Engineer: The target is an SMI1/KNR4 family protein from Burkholderiales.
Target sequence: MRARPILEHCAVPSEREVHTLEEAAGCSLPSDMRAWLAIVGFCNVDDDLSFRPEWFRRIDQGQLKGALLFAQDTLGNFYGHVPADGSIVFFSRAEPAFAVLASSFRDFLECLESRQFKVMEWVESLTLAPYDWQAD
Starting minibinder: SSEDILFVIRLMIRLLRRYADDEPYRDLLNLFEELDENGVKSPEEAWELFKKRFEGSKNYKKAKRIFERFERALEAL

Predicted complex (target, then binder):
């Protein structure tokens, strides 16, 4: 039996489900992120990047405090949205380290698309900065 | 806005291209490629072209569910 495409297998969240998510996270989702979820829902993209409701939490300590996490990769690293400027960040919990990936969620998607959704290759090319737990 | 609809059209194209030769995905891909090429700027024009292309199709319901994701994405923007 052939694997079904992402557009068939993942349920798209209702507006009510998105509202519940925003309430739990304590912030609104960017509109381009809501548009993405309306198309693909909470799914894994190319087995490397997971969009799940449980990832939607805010960083509570340090340099990126308040950033909304929205995805996780297979190594357990997180991807977040910085409300102040709209930027998208990579956060390696284990190192700890971070990098700015894109200037907006739309830009992040465009970069992913141009790389055929090979997020791990993109991240491997980045220069990471150390994460300061005490900077908040 | 015209930038928002173009963004979503092109996103749909890239996602649909991941599905090889399966119908209705090929027909939907052709639809969105035509929307992009013709510079369609309203959801209403996009819907009219969808109806025209899928009227009487065996795949109408499945194609419509996928097209509705495009409409919902535009509503979010």
């Amino acid at each position: 039996m052939r694997a079904r495409p992402i557009l068939e297998h993942c349920a798209v969240p209702s507006e009510r489900e998105v509202h519940t998510l925003e309430e739990a996270a304590g912030c609104s989702l960017p509109s381009d992120m809501r548009a993405w979820l309306a198309i693909v829902g909470f799914c894994n993209v190319d087995d490397d990047l997971s969009f799940r409701p449980e990832w939607f939490r805010r960083i509570d300590q340090g340099q990126l405090k308040g950033a909304l996490l929205f995805a996780q990769d297979t190594l357990g690293n997180f991807y977040g949205h910085v409300p102040a400027d709209g930027s998208i960040v990579f956060f390696s919990r284990a190192e700890p380290a971070f990098a700015v990936l894109a200037s907006s969620f739309r830009d992040f998607l465009e970069c992913l698309e141009s790389r055929q959704f090979k997020v791990m290759e993109w991240v491997e090319s980045l220069t990471l900065a150390p994460y300061d737990w005490q900077a908040d | 806005s015209s930038e928002d609809i173009l963004f979503v059209i092109r996103l749909m194209i890239r996602l649909l291209r991941r599905y090889a030769d399966d119908e209705p995905y090929r027909d939907l891909l052709n639809l969105f490629e035509e929307l992009d090429e013709n510079g369609v700027k309203s959801p209403e024009e996009a819907w009219e072209l969808f109806k025209k292309r899928f009227e009487g199709s065996k795949n109408y319901k499945k194609a419509k569910r996928i097209f509705e994701r495009f409409e919902r994405a535009l509503e979010a923007l």
No binding was measured here; the structures and the effects alike come from a structure prediction model. The first variant combines Glu3Ile, Tyr19Leu and Ala73Tyr. In the starting design, the current lead, Glu3 in helix 1 only grazes target Arg106. Tyr19, at the end of that helix, lies against target Pro5 and hydrogen-bonds to the backbone of Ile6. Ala73 in helix 4 sits against target Ala35 and Ile39. How does the trio fare?

Analyst: It is computed to be strongly unfavorable, so the lead stays. The model no longer places the binder reliably, so there are no new contacts to read. One possible reason is that Tyr is too bulky where Ala73 fitted closely, but the three swaps can't be separated.

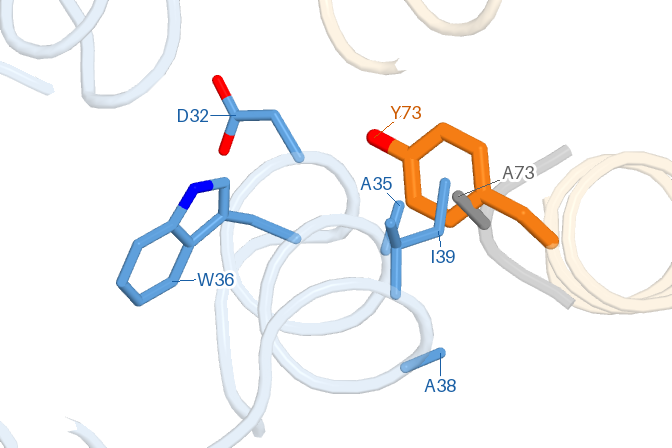
Close-up of Ala73Tyr, old side chain gray, new one orange, with target residues Asp32, Ala35, Trp36, Ala38 and Ile39 in blue. Here and below, any dashes link polar atoms that lie close in one sampled model; a bond that most other predictions lack is treated as absent in the text.

Engineer: Next is a single swap, Arg14Leu, in the middle of helix 1. Arg14 forms a salt bridge with target Glu113. What does losing that charge do?

Analyst: The swap is computed to be favorable, and it becomes the current lead. The binder shifts on the target, and Leu14 now rests against target Leu7, Trp36 and Phe117. Phe7 gains contact with Asp32 and Leu109, while Arg18 gives up its salt bridge with Asp46. The likely reason is that a greasy side chain suits this greasy patch better than a charged one.

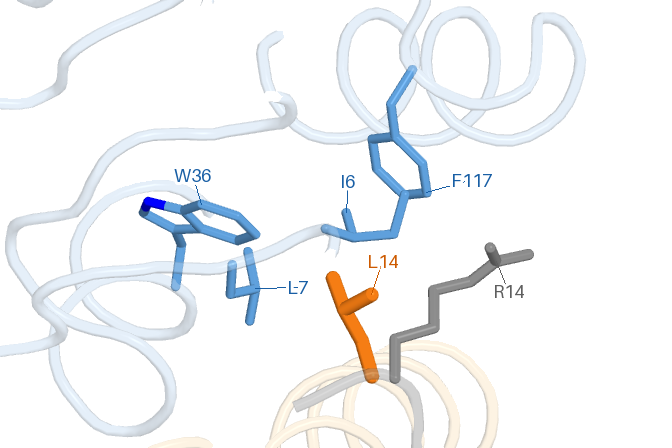
Close-up of Arg14Leu, the old binder laid onto the new pose, with target residues Ile6, Leu7, Trp36 and Phe117.

Engineer: The following variant carries Arg10Met, Leu14Lys and Arg18Pro, all in helix 1. Arg10 has no steady target contact. Leu14 covers the patch just described, and Arg18 now touches target Pro5 and hydrogen-bonds to the backbone of Leu7.

Analyst: Together they are computed to be strongly unfavorable, and the lead is kept. Lys14 goes back to a salt bridge with target Glu113, the binder shifts again, and Phe7 loses Asp32 and Leu109. Pro18 touches nothing steadily. Proline also tends to disrupt helices, so it may share the blame with the buried-patch loss; the variant can't divide it.

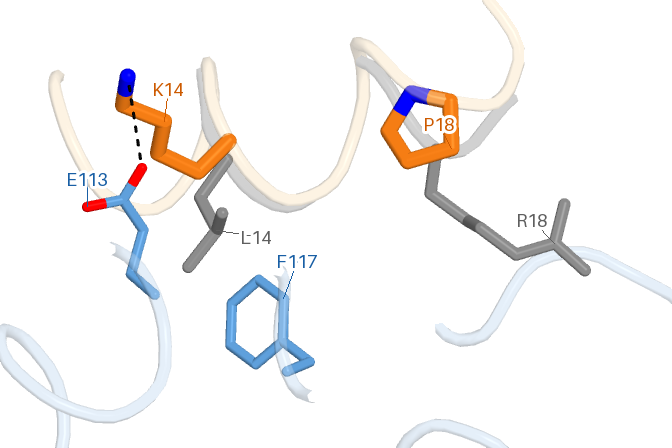
Close-up of Leu14Lys and Arg18Pro, the old binder laid onto the new pose, with target residues Glu113 and Phe117.

Engineer: Now Glu3Asp, Arg18Asn and Ala73Trp. The old residues are familiar: Glu3 grazes target Arg106, Arg18 holds Pro5 and the Leu7 backbone, and Ala73 sits on Ala35 and Ile39.

Analyst: This variant is computed to be strongly unfavorable, so nothing carries forward. Once more the model finds no dependable placement, and no new contacts can be described. Trp is the largest side chain and may crowd the site of Ala73, though that is only an inference from a triple swap.

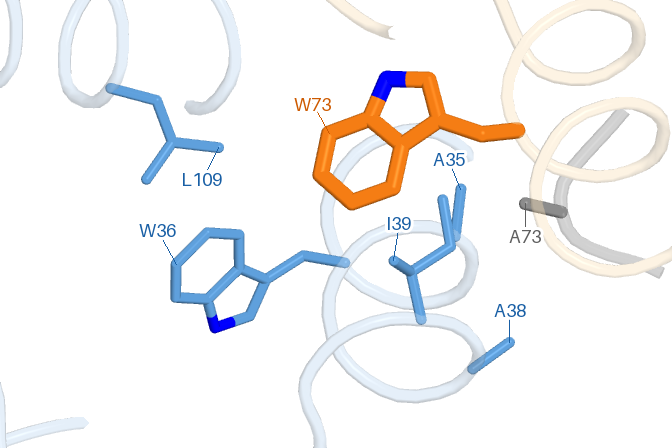
Close-up of Ala73Trp, with target residues Ala35, Trp36, Ala38, Ile39 and Leu109.

Engineer: Arg69Phe stands alone, in helix 4. Arg69 lies along target Ile39 and hydrogen-bonds to its backbone. Can an aromatic ring replace it?

Analyst: Not according to the model: the swap is computed to be unfavorable, and Arg69 stays. Phe69 makes only slight contact with target Ala38 and Ile39. Val8 also loses Ile39, although Asp21 gains a salt bridge with target Arg2. Phe has no polar group in its side chain to replace the lost hydrogen bond, which probably explains the drop.

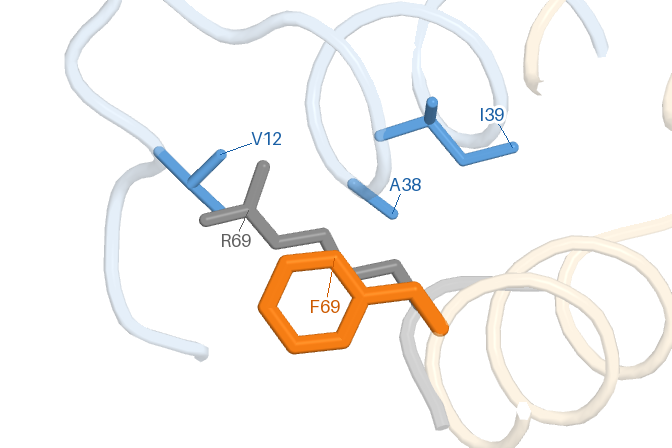
Close-up of Arg69Phe, with target residues Val12, Ala38 and Ile39.

Engineer: Leu15Tyr is next, in helix 1, where Leu15 rests on target Ile39.

Analyst: For this one the computed effect is neutral, and the lead is unchanged. Tyr15 reaches more of the target, touching Cys10, Ile39 and Val40, but Val8 lets go of Ile39. The gain and the loss may offset each other.

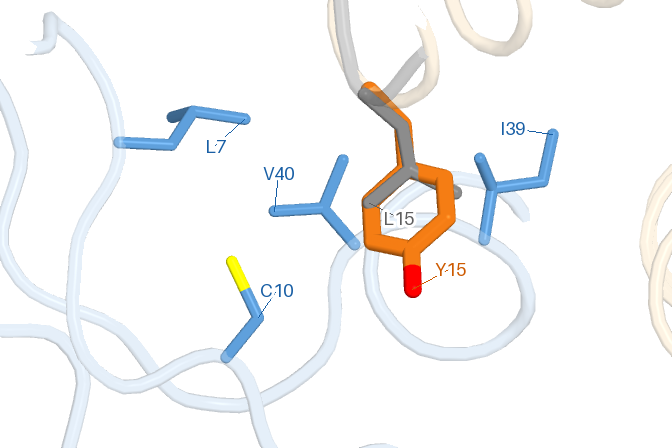
Close-up of Leu15Tyr, with target residues Leu7, Cys10, Ile39 and Val40.

Engineer: Then a trio: Leu14Lys, Phe70Ile and Arg72Asn. Leu14 covers target Leu7, Trp36 and Phe117. In helix 4, Phe70 has no steady target contact and Arg72 only brushes Ala38.

Analyst: The trio is computed to be strongly unfavorable and is dropped. The binder takes up a different pose, with Lys14 against target Glu113 and neither Ile70 nor Asn72 in steady contact. Putting a charge in place of Leu14 is a plausible cause, but Phe70Ile might also have disturbed the binder itself.

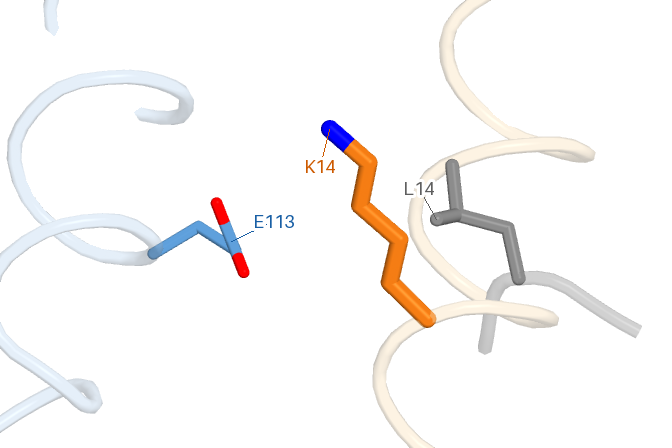
Close-up of Leu14Lys, the old binder laid onto the new pose, with target residue Glu113.

Engineer: What about Asn30Glu in helix 2? Asn30 has no steady contact with the target.

Analyst: It is computed to be neutral, so the lead stands. Glu30 touches nothing on the target either, which fits the lack of effect.

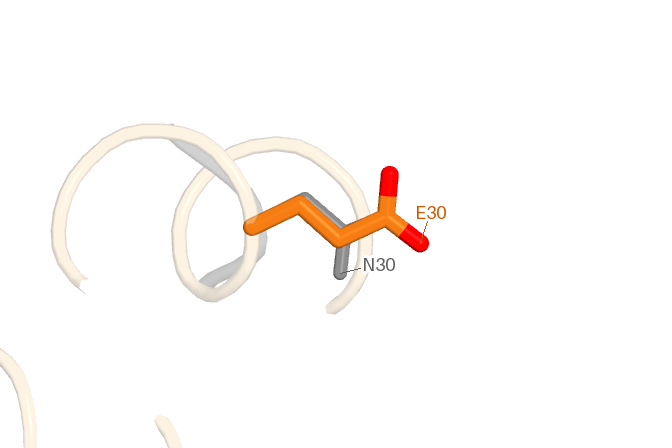
Close-up of Asn30Glu, with no target residue near enough to be drawn.

Engineer: The next variant joins Asp4Asn, Arg18Ser and Glu55Gly. Asp4, near the start of helix 1, has a salt bridge with target Arg106. Arg18 touches Pro5 and hydrogen-bonds to the Leu7 backbone. Glu55, in a loop, has no steady target contact.

Analyst: As a set, these swaps are computed to be favorable, and all three enter the new current lead. Asn4 keeps a hydrogen bond to target Arg106. Ser18 still hydrogen-bonds to the Leu7 backbone and now touches Leu7 itself. Nearby, Tyr19 reaches Cys10 and its backbone, and Asp21 pairs with Arg2. Small, polar Ser may let the binder sit well here, but no single swap can be credited.

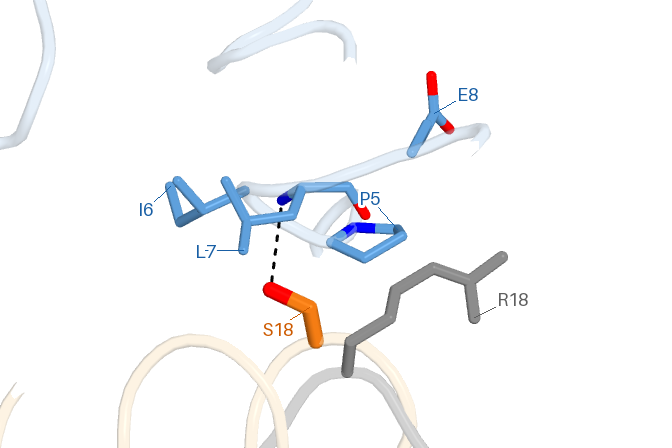
Close-up of Arg18Ser, with target residues Pro5, Ile6, Leu7 and Glu8.

Engineer: Phe7Tyr, Arg69Leu and Ala73Ile come together next. Phe7 in helix 1 touches target Asp32, Arg106 and Leu109. Arg69 lies on Val12 and Ile39 and bonds to the Ile39 backbone; Ala73 is on Ala35 and Ile39.

Analyst: The combination is computed to be strongly unfavorable, leaving the lead as it was. Tyr7 keeps all its neighbors and adds a hydrogen bond to the Asp32 backbone. Ile73 adds Ala38, but Leu69 retains only Ile39. Leu cannot supply the hydrogen bond that Arg69 made, a likely part of the problem, though the others may contribute.

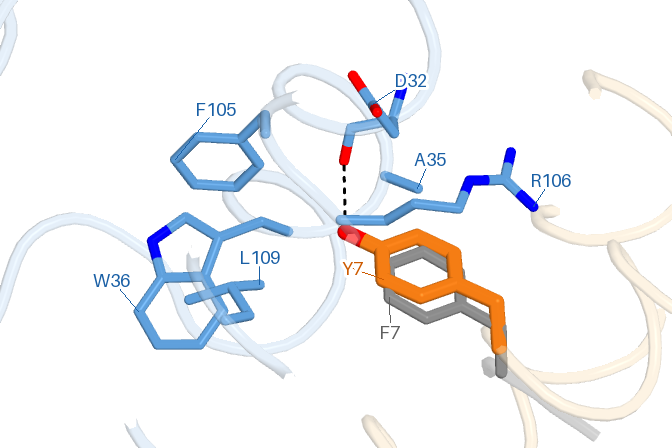
Close-up of Phe7Tyr, with target residues Asp32, Ala35, Trp36, Phe105, Arg106 and Leu109.

Engineer: Asn4Glu tests one of the newly adopted positions. Asn4 hydrogen-bonds to target Arg106. Does an acidic side chain do better beside that arginine?

Analyst: No difference is predicted: the swap is computed to be neutral, and Asn4 remains. Glu4 makes only slight contact with Arg106 despite its opposite charge. This edge of the interface appears to be tolerant.

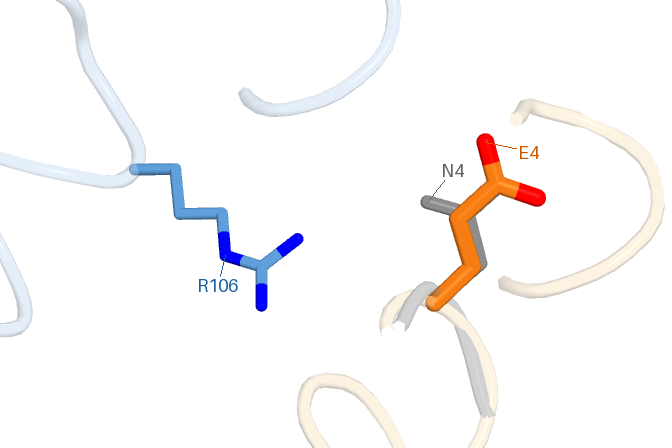
Close-up of Asn4Glu, with target residue Arg106.

Engineer: Now Val8Arg, Ala76Gly and Leu77Phe. Val8 in helix 1 touches target Ile39, Ala76 in helix 4 touches Arg34, and Leu77, the last residue, lies on Ser31, Asp32 and Ala35.

Analyst: That set is computed to be strongly unfavorable and goes no further. Arg8 touches Ala35 and Ile39, while Gly76 hardly meets Arg34. Phe77 lands elsewhere, on target Pro13, Glu15, Val18 and Ala38. Placing a charge at greasy Val8 is one plausible cost, and the displaced chain end is another.

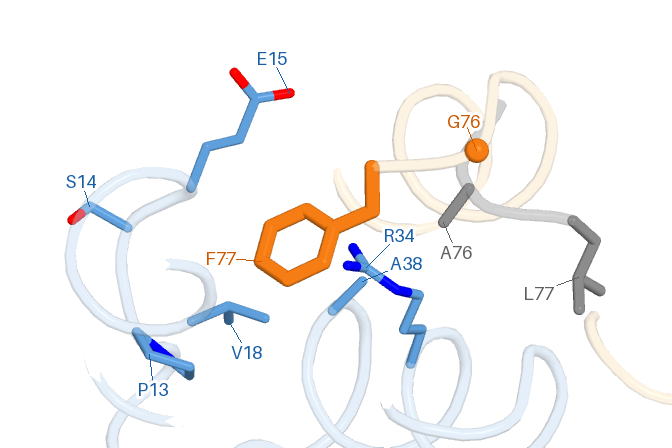
Close-up of Leu77Phe and Ala76Gly, the old binder laid onto the new pose, with target residues Pro13, Ser14, Glu15, Val18, Arg34 and Ala38.

Engineer: Ile13Arg changes a helix 1 residue with no steady target contact. Does the new charge matter?

Analyst: Its effect is computed to be neutral, and the lead keeps Ile13. Arg13 doesn't meet the target either. Arg10 picks up a salt bridge with target Glu110, yet this brings no predicted benefit.

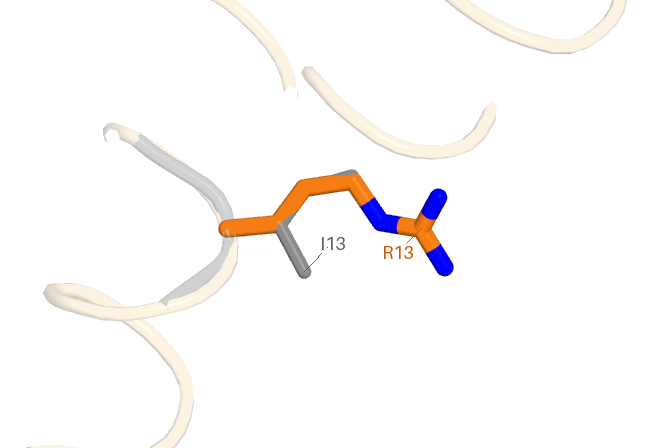
Close-up of Ile13Arg, with no target residue near enough to be drawn.

Engineer: Glu3Arg reverses the charge at the start of helix 1, where Glu3 just grazes target Arg106.

Analyst: Even so, the reversal is computed to be neutral and isn't adopted. Arg3 hydrogen-bonds to Arg106 through its own backbone, while the two like charges sit close together. Those effects may cancel.

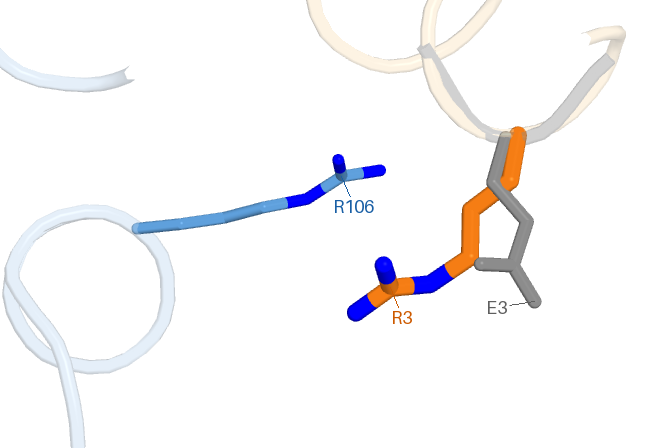
Close-up of Glu3Arg, with target residue Arg106.

Engineer: Another trio: Phe7Tyr, Leu15Gln and Leu77Ala. Phe7 touches target Asp32, Arg106 and Leu109; Leu15 touches Ile39; Leu77 covers Ser31, Asp32 and Ala35.

Analyst: Taken together, they are computed to be strongly unfavorable, and the lead holds. Tyr7 again keeps its neighbors and bonds to the Asp32 backbone, and Gln15 still meets Ile39. Ala77 has only slight contact with Ser31 and Ala35. Lost greasy surface at 15 and 77 is a reasonable suspect, but the swaps aren't isolated.

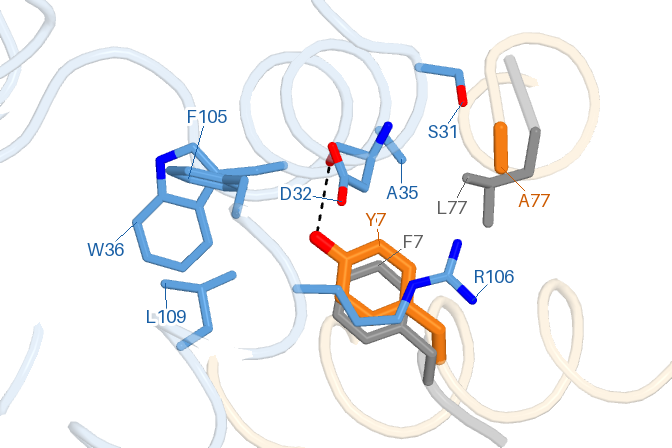
Close-up of Phe7Tyr and Leu77Ala, with target residues Ser31, Asp32, Ala35, Trp36, Phe105, Arg106 and Leu109.

Engineer: Asp21Ser removes the loop residue that forms a salt bridge with target Arg2. How much is that pairing worth?

Analyst: Little, by this prediction: the swap is computed to be neutral, and Asp21 stays in the lead. Ser21 has no steady target contact, so the salt bridge seems dispensable.

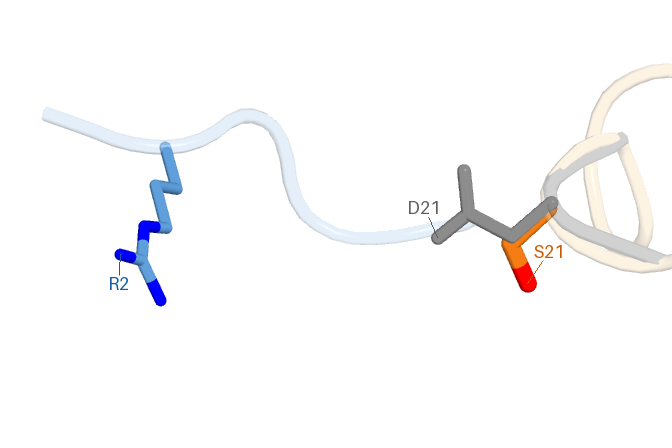
Close-up of Asp21Ser, with target residue Arg2.

Engineer: And Glu48Arg, in helix 3? Glu48 has no steady target contact.

Analyst: This charge reversal is computed to be neutral, with the lead unchanged. Arg48 doesn't touch the target, consistent with a position outside the interface.

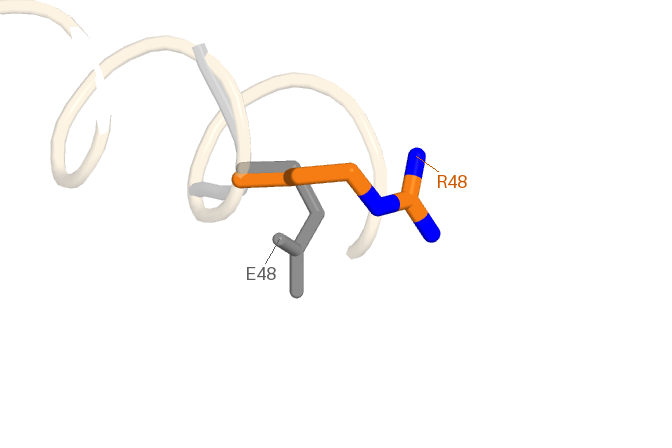
Close-up of Glu48Arg, with no target residue near enough to be drawn.

Engineer: Ala73Ser puts a small polar residue where Ala73 touches target Ala35 and Ile39.

Analyst: The result is computed to be neutral, and Ala73 is retained. Ser73 keeps both neighbors and adds a hydrogen bond to the Ala35 backbone, but Phe7 loses Asp32. Ser is nearly as small as Ala, which may be why it is tolerated.

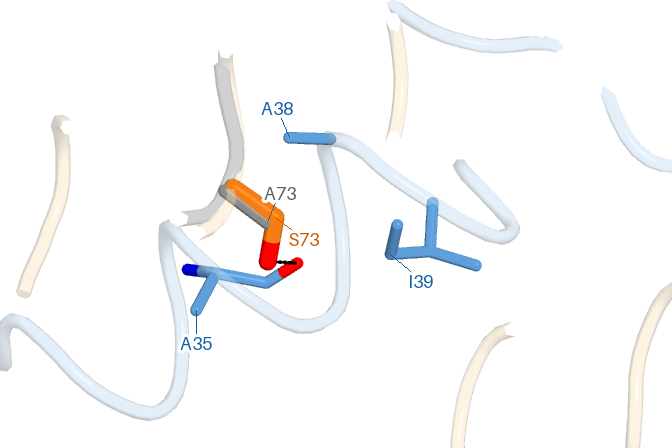
Close-up of Ala73Ser, with target residues Ala35, Ala38 and Ile39.

Engineer: Which design stands at the end?

Analyst: The lead with Arg14Leu, Asp4Asn, Arg18Ser and Glu55Gly, computed to be far more favorable than the start.
Final design: SSENILFVIRLMILLLRSYADDEPYRDLLNLFEELDENGVKSPEEAWELFKKRFGGSKNYKKAKRIFERFERALEAL

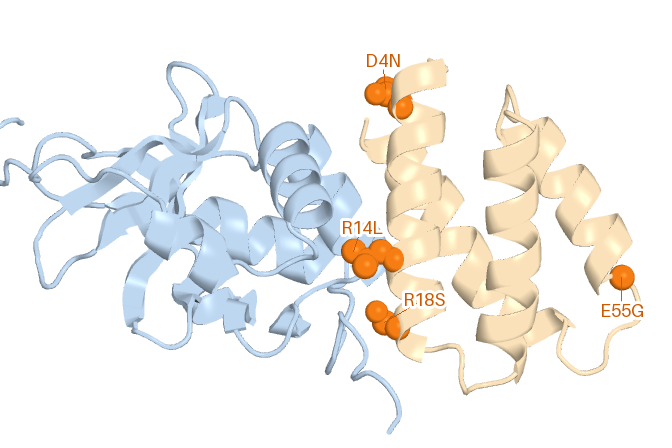
The whole final complex, target pale blue and binder pale orange, with the side chains that differ from the start as orange spheres.

Engineer: So what does this target want from a binder?

Analyst: The predictions favor a greasy face on helix 1, set against target Leu7, Trp36, Ile39 and Phe117. Position 14 has the clearest case: Leu improves on Arg, and both variants with Lys there do badly, though in company. Phe7, Val8 and Leu11 extend that face. Position 15 accepts Leu or Tyr; Gln appears only in a failing trio.

On helix 4, position 69 calls for a side chain that can both lie on Ile39 and hydrogen-bond to its backbone, as Arg does. Phe alone is worse. Position 73 favors something small, Ala or Ser; every variant with a larger residue there fares badly, always alongside other swaps. Leu77 is best left alone, on similarly mixed evidence.

At position 18, Ser works as part of a favorable set. Polar contacts at the rim, to Arg106 and Arg2, look optional, since changing position 4 or 21 alone costs nothing in the predictions. What to avoid is charge on the greasy patch, bulk at 73, and effort spent on positions such as 30 and 48, which never reach the target.